# Reshaping an antibody against toxin HicA

The target is HicA, a toxin from Actinomycetota.

Target sequence: MTKQKAIIKALRKAAKARNMPFEQAPRKGGNHDIWLLDGKMIVIPRHKEIPELTTASIYKQAAEKLGKDWWK

The binder is an antibody Fv, with a heavy chain (HC) and a light chain (LC).

Starting design: VH: EVQLVQSGAEVKKPGDSLKISCKGSGYTFTDHFIGWVRQKPGKGLEWMGIIDPGSSSTRYSPSSLGQVSISVDKSISTAYLQWSSLKASDTAMYYCARDIYEDGYYSFGEAYGYWGQGTLVTVSS VL: QSVLTQPPSVSAAPGQKVTISCSGSNSDMANQEISWYQQLPETAPKLLIYENNKRPSGIPDRFSGSKSGTSATLGITGLQTGDEADYYCGTLDYILQGSVFGTGTKVTVL

The two are predicted to dock like this:
Amino acid sequence: MTKQKAIIKALRKAAKARNMPFEQAPRKGGNHDIWLLDGKMIVIPRHKEIPELTTASIYKQAAEKLGKDWWK
Amino acid sequence: EVQLVQSGAEVKKPGDSLKISCKGSGYTFTDHFIGWVRQKPGKGLEWMGIIDPGSSSTRYSPSSLGQVSISVDKSISTAYLQWSSLKASDTAMYYCARDIYEDGYYSFGEAYGYWGQGTLVTVSS
Amino acid sequence: QSVLTQPPSVSAAPGQKVTISCSGSNSDMANQEISWYQQLPETAPKLLIYENNKRPSGIPDRFSGSKSGTSATLGITGLQTGDEADYYCGTLDYILQGSVFGTGTKVTVL
């Protein structure tokens, strides 16, 4: 389990280092938030603890903008 | 009134190329993703992929990746599903769909509220 | 591996209630929103339920949805012959980051 806040913080830091916008899109009800990483939609579940497979998928999706293995 | 109008039925042979279309109207086309869903004869619904018309960014299901191409022409509010070489196993009804939400909200397609009428593609030798 | 499993069929007499289950093997399904679709013969699917339990405008309240853990349920009360259709659950799978549909359930009105 990985904290949602840690995932968002990691994405925000990596985007800032690369001069990319990372902004939360307007909320659409339900159990997830949509974030825009330089125009790429990243789905982040709205709960405190995120399962490891979901965390890995979020990081891999962001790699299209942030580079291979950016979270390591 | 939100509408998705698809191109007409197609009868093709293995190896043919094909591009089918889905024209959206009654909403801001670039505010909503367009998903593609296929249904093989007698089978269930299968999500194929989705496109963001604003950026042309796509995501494909594992079974569709490398098999089809999803694209848009936002100047005419139209999404496309395209094959370079059809197979008999591509025989199916193909639907385009948009989320249920109002303009100005981003959605990845967890709730498809508007559906095209379907395009029947028959591939036989 | 994202599979939403539904019973292949359910049946009941007119006026009765049926329920359709939708079970996921994905460990994050408890946090995923479930939708339900009706597909009448030879027609496009129609959204019945979204966000687990919300009905779009025009969907009568005899259609209801609920979710508990990794299992979701569509309820149909006051069953009518016009309800004979295939029913699919669906979700945004957080691990695939893509949509998935359930295996489908045929409702037969006896």

The site spans a loop containing Arg27 and Lys28, strands carrying His32, Ile34, Met41 and Val43, and a helical surface from Leu53 to Glu64. Binder residues are marked HC or LC, and unmarked residues belong to the target. Numbering runs sequentially along each chain, without an antibody scheme.

Every structure and outcome here is a computed prediction, not an assay measurement. Each mutant is built on and compared with the template, the best design so far.

## HC Gly54Glu + HC Arg59Gly + HC Tyr105Lys + HC Ser107Tyr

Does this mutant hold the target more tightly?

Result: Yes, in the prediction.

In CDR-H2, HC Arg59 hydrogen-bonds to Gln61 but sits near the likewise positive Lys40. Glycine removes both interactions, and the neighboring HC Thr58 gains a backbone hydrogen bond with Gly39. HC Glu54 makes no lasting contact. In CDR-H3, HC Lys105 keeps the tyrosine's contact with Lys28 but not Arg27, while HC Tyr107 reaches Gly30. Relieved repulsion may help, though no change is tested alone. This mutant becomes the template.

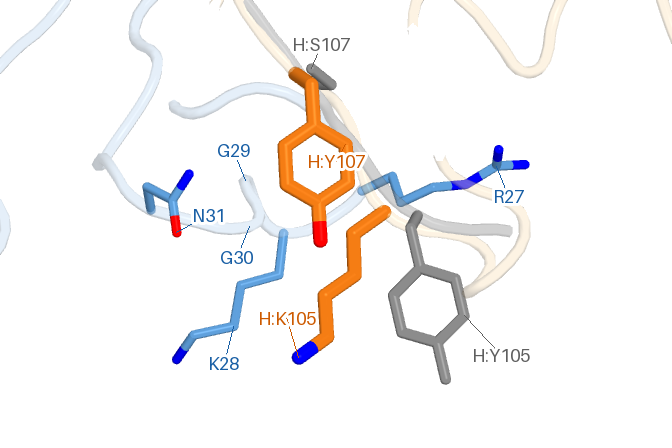
HC Tyr105Lys + HC Ser107Tyr near Arg27, Lys28 and Gly30, with the old binder overlaid on the new pose, old side chains gray, new ones orange and target residues blue. Only one of the repeated predictions is pictured each time, with dashes for its possible hydrogen bonds; only those that persist from model to model count as bonds in the text.

## HC Ile51Pro + HC Ser56Arg + HC Tyr106Leu + LC Tyr94Trp

What do these changes do to the interaction?

Result: They are predicted to loosen it greatly.

In CDR-L3, tryptophan still covers His32, Val43 and Pro45, but lacks LC Tyr94's hydrogen bond to His32 and contact with Thr54. HC Arg56 reaches Leu36, and HC Leu106 adds backbone bonds to the target loop, yet HC Thr58 loses its backbone bonds to Gly39 and Met41. HC Pro51 may distort CDR-H2, although the blame cannot be separated.

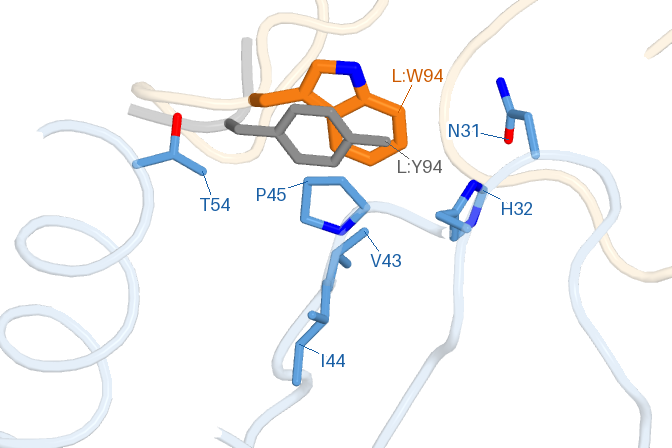
LC Tyr94Trp beside His32, Val43, Pro45 and Thr54.

## HC Phe33Glu + HC Phe108Leu + LC Tyr94Phe + LC Ile95Tyr

Could you say whether this combination is likely to hurt binding?

Result: Yes, it likely hurts badly.

The mutant has no reliable modelled placement. In the template, HC Phe33 and HC Phe108 cover the nonpolar patch of Ile34, Met41 and Val43, which a charged glutamate and a smaller leucine plausibly suit less well. The LC changes remove a hydrogen-bonding hydroxyl and add bulk near the helix.

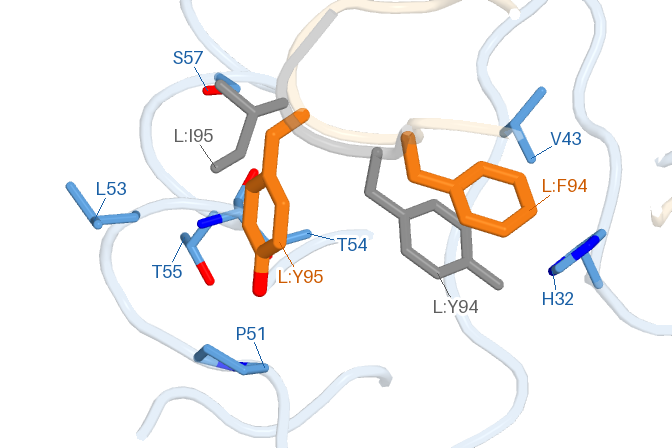
LC Tyr94Phe + LC Ile95Tyr, overlaid on the template's pose, near His32, Val43 and Leu53.

## HC Ser57Gln + HC Lys105Thr + HC Tyr106Arg + LC Asp28Ser

Plainly, does this set help or harm binding?

Result: It harms predicted binding severely.

No dependable structure emerges. In the template, these positions meet Gly39, Lys28, Arg27 and, lightly, Thr54. An arginine facing Arg27 could be repelled, and glutamine could crowd Gly39, but both are guesses.

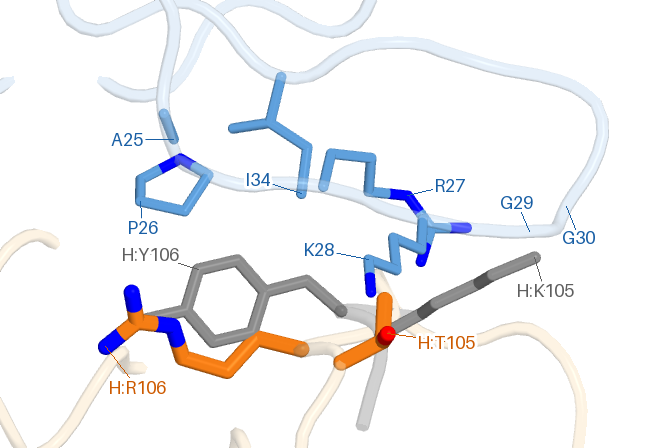
HC Tyr106Arg + HC Lys105Thr beside Arg27 and Lys28.

## HC Ile51Lys

Does this mutant grip the target more firmly?

Result: Seemingly not; its predicted grip is far looser.

HC Ile51 only brushes Met41, yet with lysine the complex cannot be placed with confidence. The isoleucine may support CDR-H2 from within, a job ill suited to a charge or to the earlier proline.

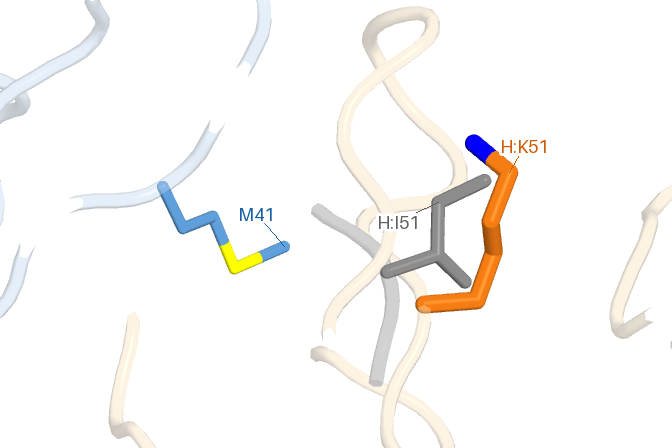
HC Ile51Lys near Met41.

## HC Asp52Tyr + HC Gly59Arg + HC Tyr107Ser + LC Ser99Tyr

How do these changes affect the interaction?

Result: They loosen it in the model.

HC Arg59 regains its bond to Gln61 and its uneasy closeness to Lys40, while HC Thr58 loses its backbone pairing. HC Ser107 gives up the packing on Gly30. HC Tyr52 only grazes the target, and LC Tyr99 makes no stable contact. This fits the idea that the earlier changes at HC 59 and 107 help, without isolating either.

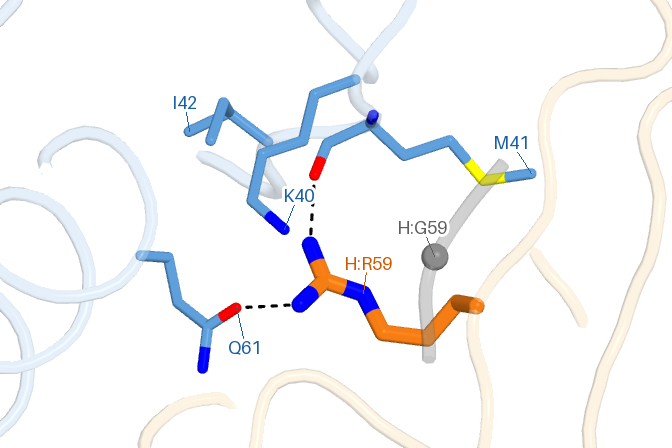
HC Gly59Arg near Lys40 and Gln61.

## HC Ser57Asp

Would you expect this change to hurt binding?

Result: Yes, it is expected to hurt a great deal.

HC Ser57 rests against Gly39, and aspartate also touches Leu36 and Met41. Pressing a charge against nonpolar side chains probably costs more in lost hydration than the added contact repays. A small neutral residue seems to fit best, consistent with the earlier glutamine mutant.

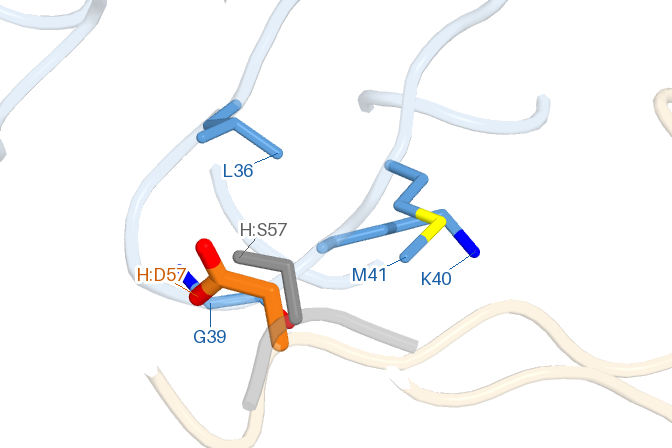
HC Ser57Asp among Leu36, Gly39 and Met41.

## HC Ser55Arg + LC Leu92Gly + LC Tyr94Glu + LC Leu96Phe

Is this combination a help or a harm?

Result: A large harm, as computed.

The model finds no convincing arrangement. The changes strip away LC Leu92, which lies on His32, and the LC Tyr94 ring, which covers His32, Val43 and Pro45. That loss may outweigh the bulk added at lightly engaged positions near Leu36 and Gln61.

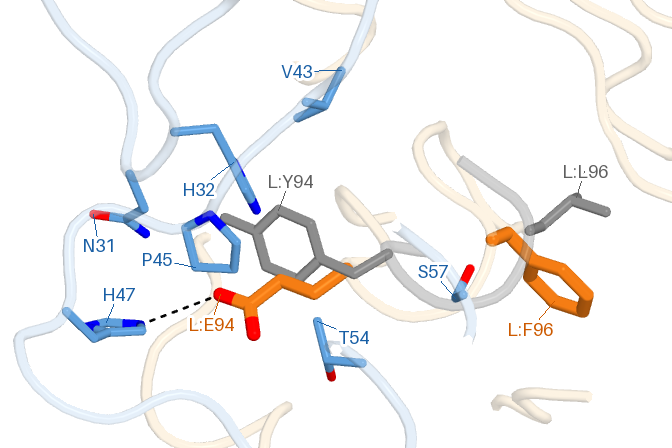
LC Tyr94Glu + LC Leu96Phe near His32, Val43 and Pro45.

## HC Glu110Ser

Does this mutant hold on more tightly?

Result: Seemingly not; its predicted grip stays similar.

Serine gives up the glutamate's hydrogen bond and most of its contact with His32. HC Phe108 shifts from Met41 and Val43 to Arg27, which also gains a salt bridge with HC Asp52. These gains may offset the losses. The template keeps glutamate.

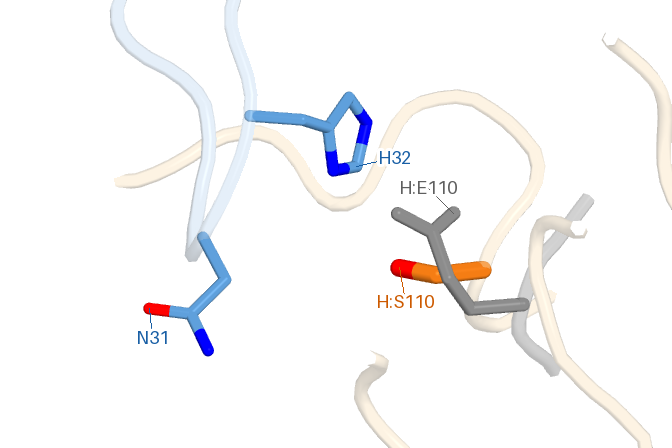
HC Glu110Ser beside Asn31 and His32.

## HC Tyr101Arg

What does this change do to the interaction?

Result: Nothing notable; the modelled interaction holds.

Neither side chain at this CDR-H3 position touches the target consistently, which may explain the tolerance. The change is not carried forward.

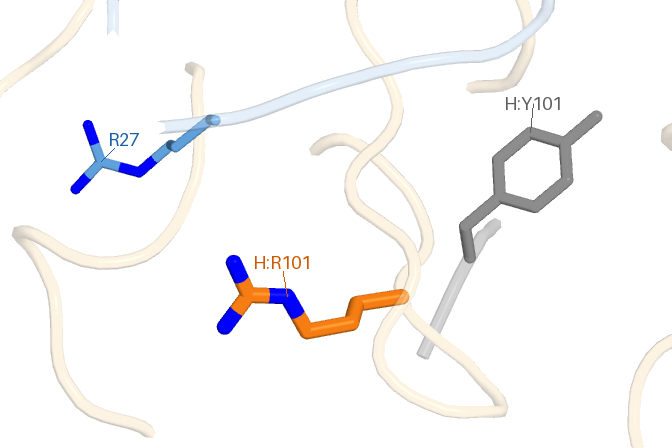
HC Tyr101Arg, shown with Arg27.

## HC Tyr106Met

Could you tell whether this change is likely to hurt binding?

Result: No, it is predicted to help.

Methionine keeps the tyrosine's packing on Arg27, and its backbone now hydrogen-bonds with the backbones of Arg27 and Gly29. A flexible, unbranched side chain may let the loops settle together. The earlier leucine mutant also forms backbone bonds here, so such bonds alone guarantee nothing. This mutant becomes the template.

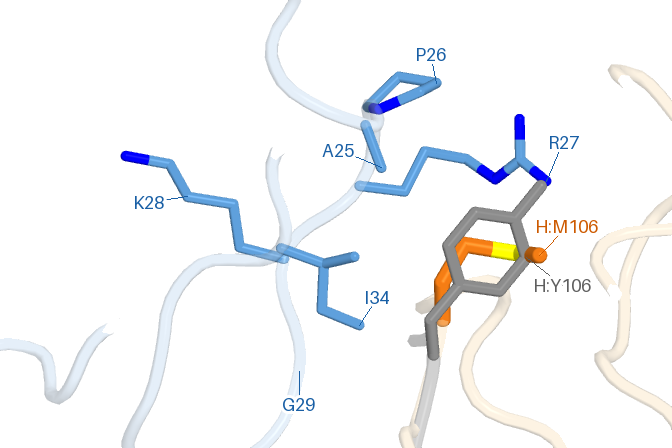
HC Tyr106Met beside Arg27, Lys28 and Gly29.

## HC Phe33Tyr

Put simply, does this change help or harm?

Result: It helps predicted binding.

The CDR-H1 ring stays on Met41 but leaves Ile34. Nearby, the HC Thr30 backbone gains a bond to Arg27 as HC Gly104 loses one, and HC Ser57 settles against Met41. The new hydroxyl shows no bond to the target, so the contacts do not clearly explain the gain. This mutant becomes the template.

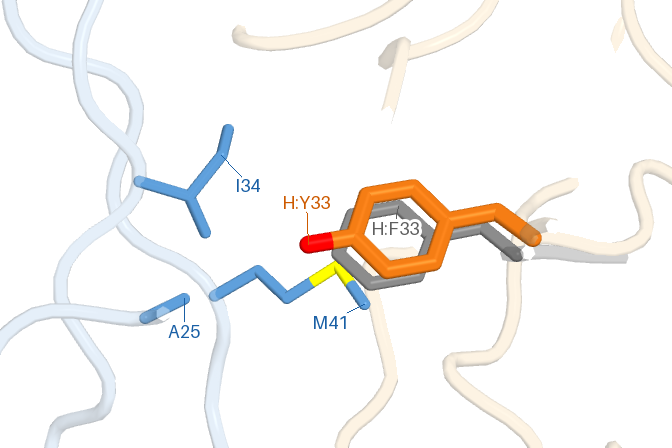
HC Phe33Tyr near Ile34 and Met41.

## HC Asp31Gly + HC Met106Tyr + HC Tyr107Ser + LC Gln97Phe

Does this mutant cling more tightly?

Result: Seemingly not; its computed grip loosens sharply.

HC Asp31's salt bridge with Arg27 disappears, along with HC Met106's backbone bonds and HC Tyr107's packing on Gly29 and Gly30. LC Phe97 still touches Val43 and Gln61 but cannot make the glutamine's hydrogen bond to the Val43 backbone. Any of these losses could contribute.

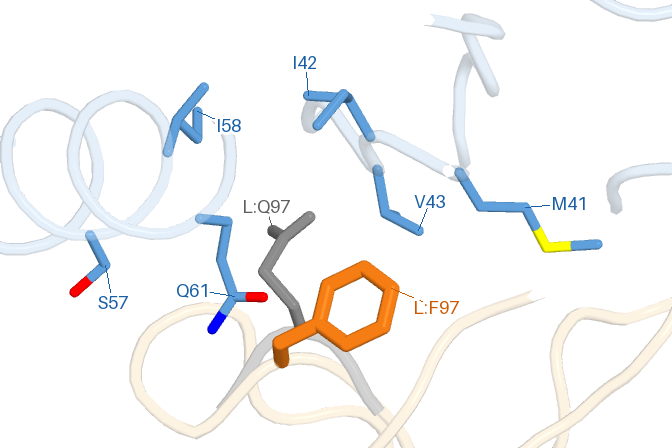
LC Gln97Phe near Val43 and Gln61.

## LC Leu92Ile

How does this change affect the interaction?

Result: Very little, in the prediction.

Both residues lie against His32, and their similar size and nonpolar character probably make them interchangeable. The template keeps leucine.

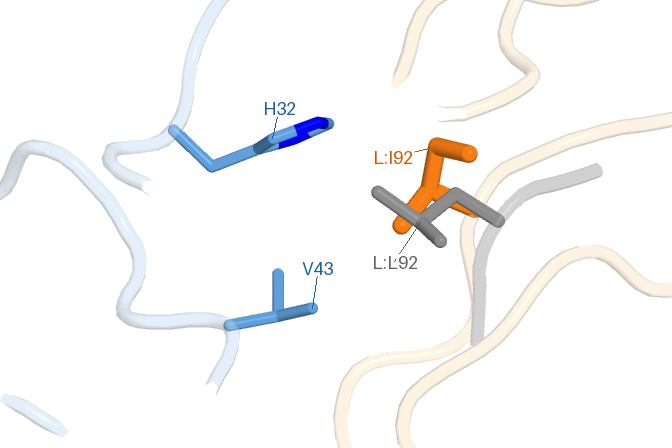
LC Leu92Ile beside His32 and Val43.

## HC Gly59Trp + HC Lys105Trp + LC Asp28Phe + LC Leu96Asn

Would you say these changes are likely to hurt binding?

Result: Yes, a large loss is predicted.

The mutant yields no trustworthy complex. Tryptophans may crowd Met41 and the loop at Lys28 and Gly29, while phenylalanine cannot replace LC Asp28's hydrogen bond to Thr54. LC Leu96 only skims Gln61 in the template. Individual effects remain unknown.

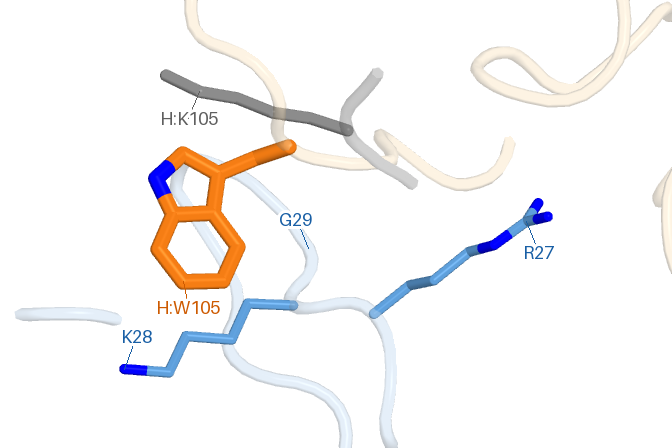
HC Lys105Trp beside Arg27, Lys28 and Gly29.

## The resulting design and what HicA favors

The best design carries HC Phe33Tyr + HC Gly54Glu + HC Arg59Gly + HC Tyr105Lys + HC Tyr106Met + HC Ser107Tyr, with the LC unchanged. It is predicted to bind far better than the start, through a confidently modelled interface.

Final design: VH: EVQLVQSGAEVKKPGDSLKISCKGSGYTFTDHYIGWVRQKPGKGLEWMGIIDPESSSTGYSPSSLGQVSISVDKSISTAYLQWSSLKASDTAMYYCARDIYEDGKMYFGEAYGYWGQGTLVTVSS VL: QSVLTQPPSVSAAPGQKVTISCSGSNSDMANQEISWYQQLPETAPKLLIYENNKRPSGIPDRFSGSKSGTSATLGITGLQTGDEADYYCGTLDYILQGSVFGTGTKVTVL

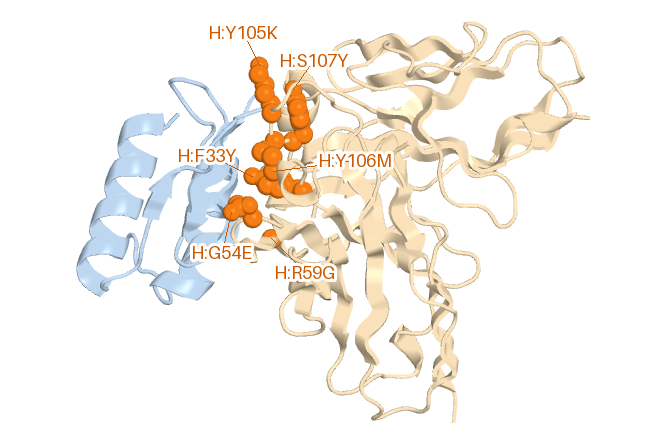
The final complex, with the target pale blue, the binder pale orange and side chains that differ from the start as orange spheres.

Along the target's loop, the predictions favor methionine at HC 106, with backbone bonds to Arg27 and Gly29. The best design flanks it with HC Lys105 and HC Tyr107 and offers Arg27 the acidic HC Asp31.

On the strands, they favor aromatic cover: tyrosine at HC 33 on Met41, with HC Phe108 and LC Tyr94 around His32 and Val43. LC Gln97 bonds to the Val43 backbone, and LC 92 accepts leucine or isoleucine. In CDR-H2, they favor keeping HC Ile51 and small neutral residues at HC 57 and 59, around HC Thr58's backbone pairing with Gly39 and Met41.

The clearest changes to avoid are lysine at HC 51 and aspartate at HC 57. Combined changes also caution, less firmly, against arginine near Lys40 and against replacing LC Tyr94.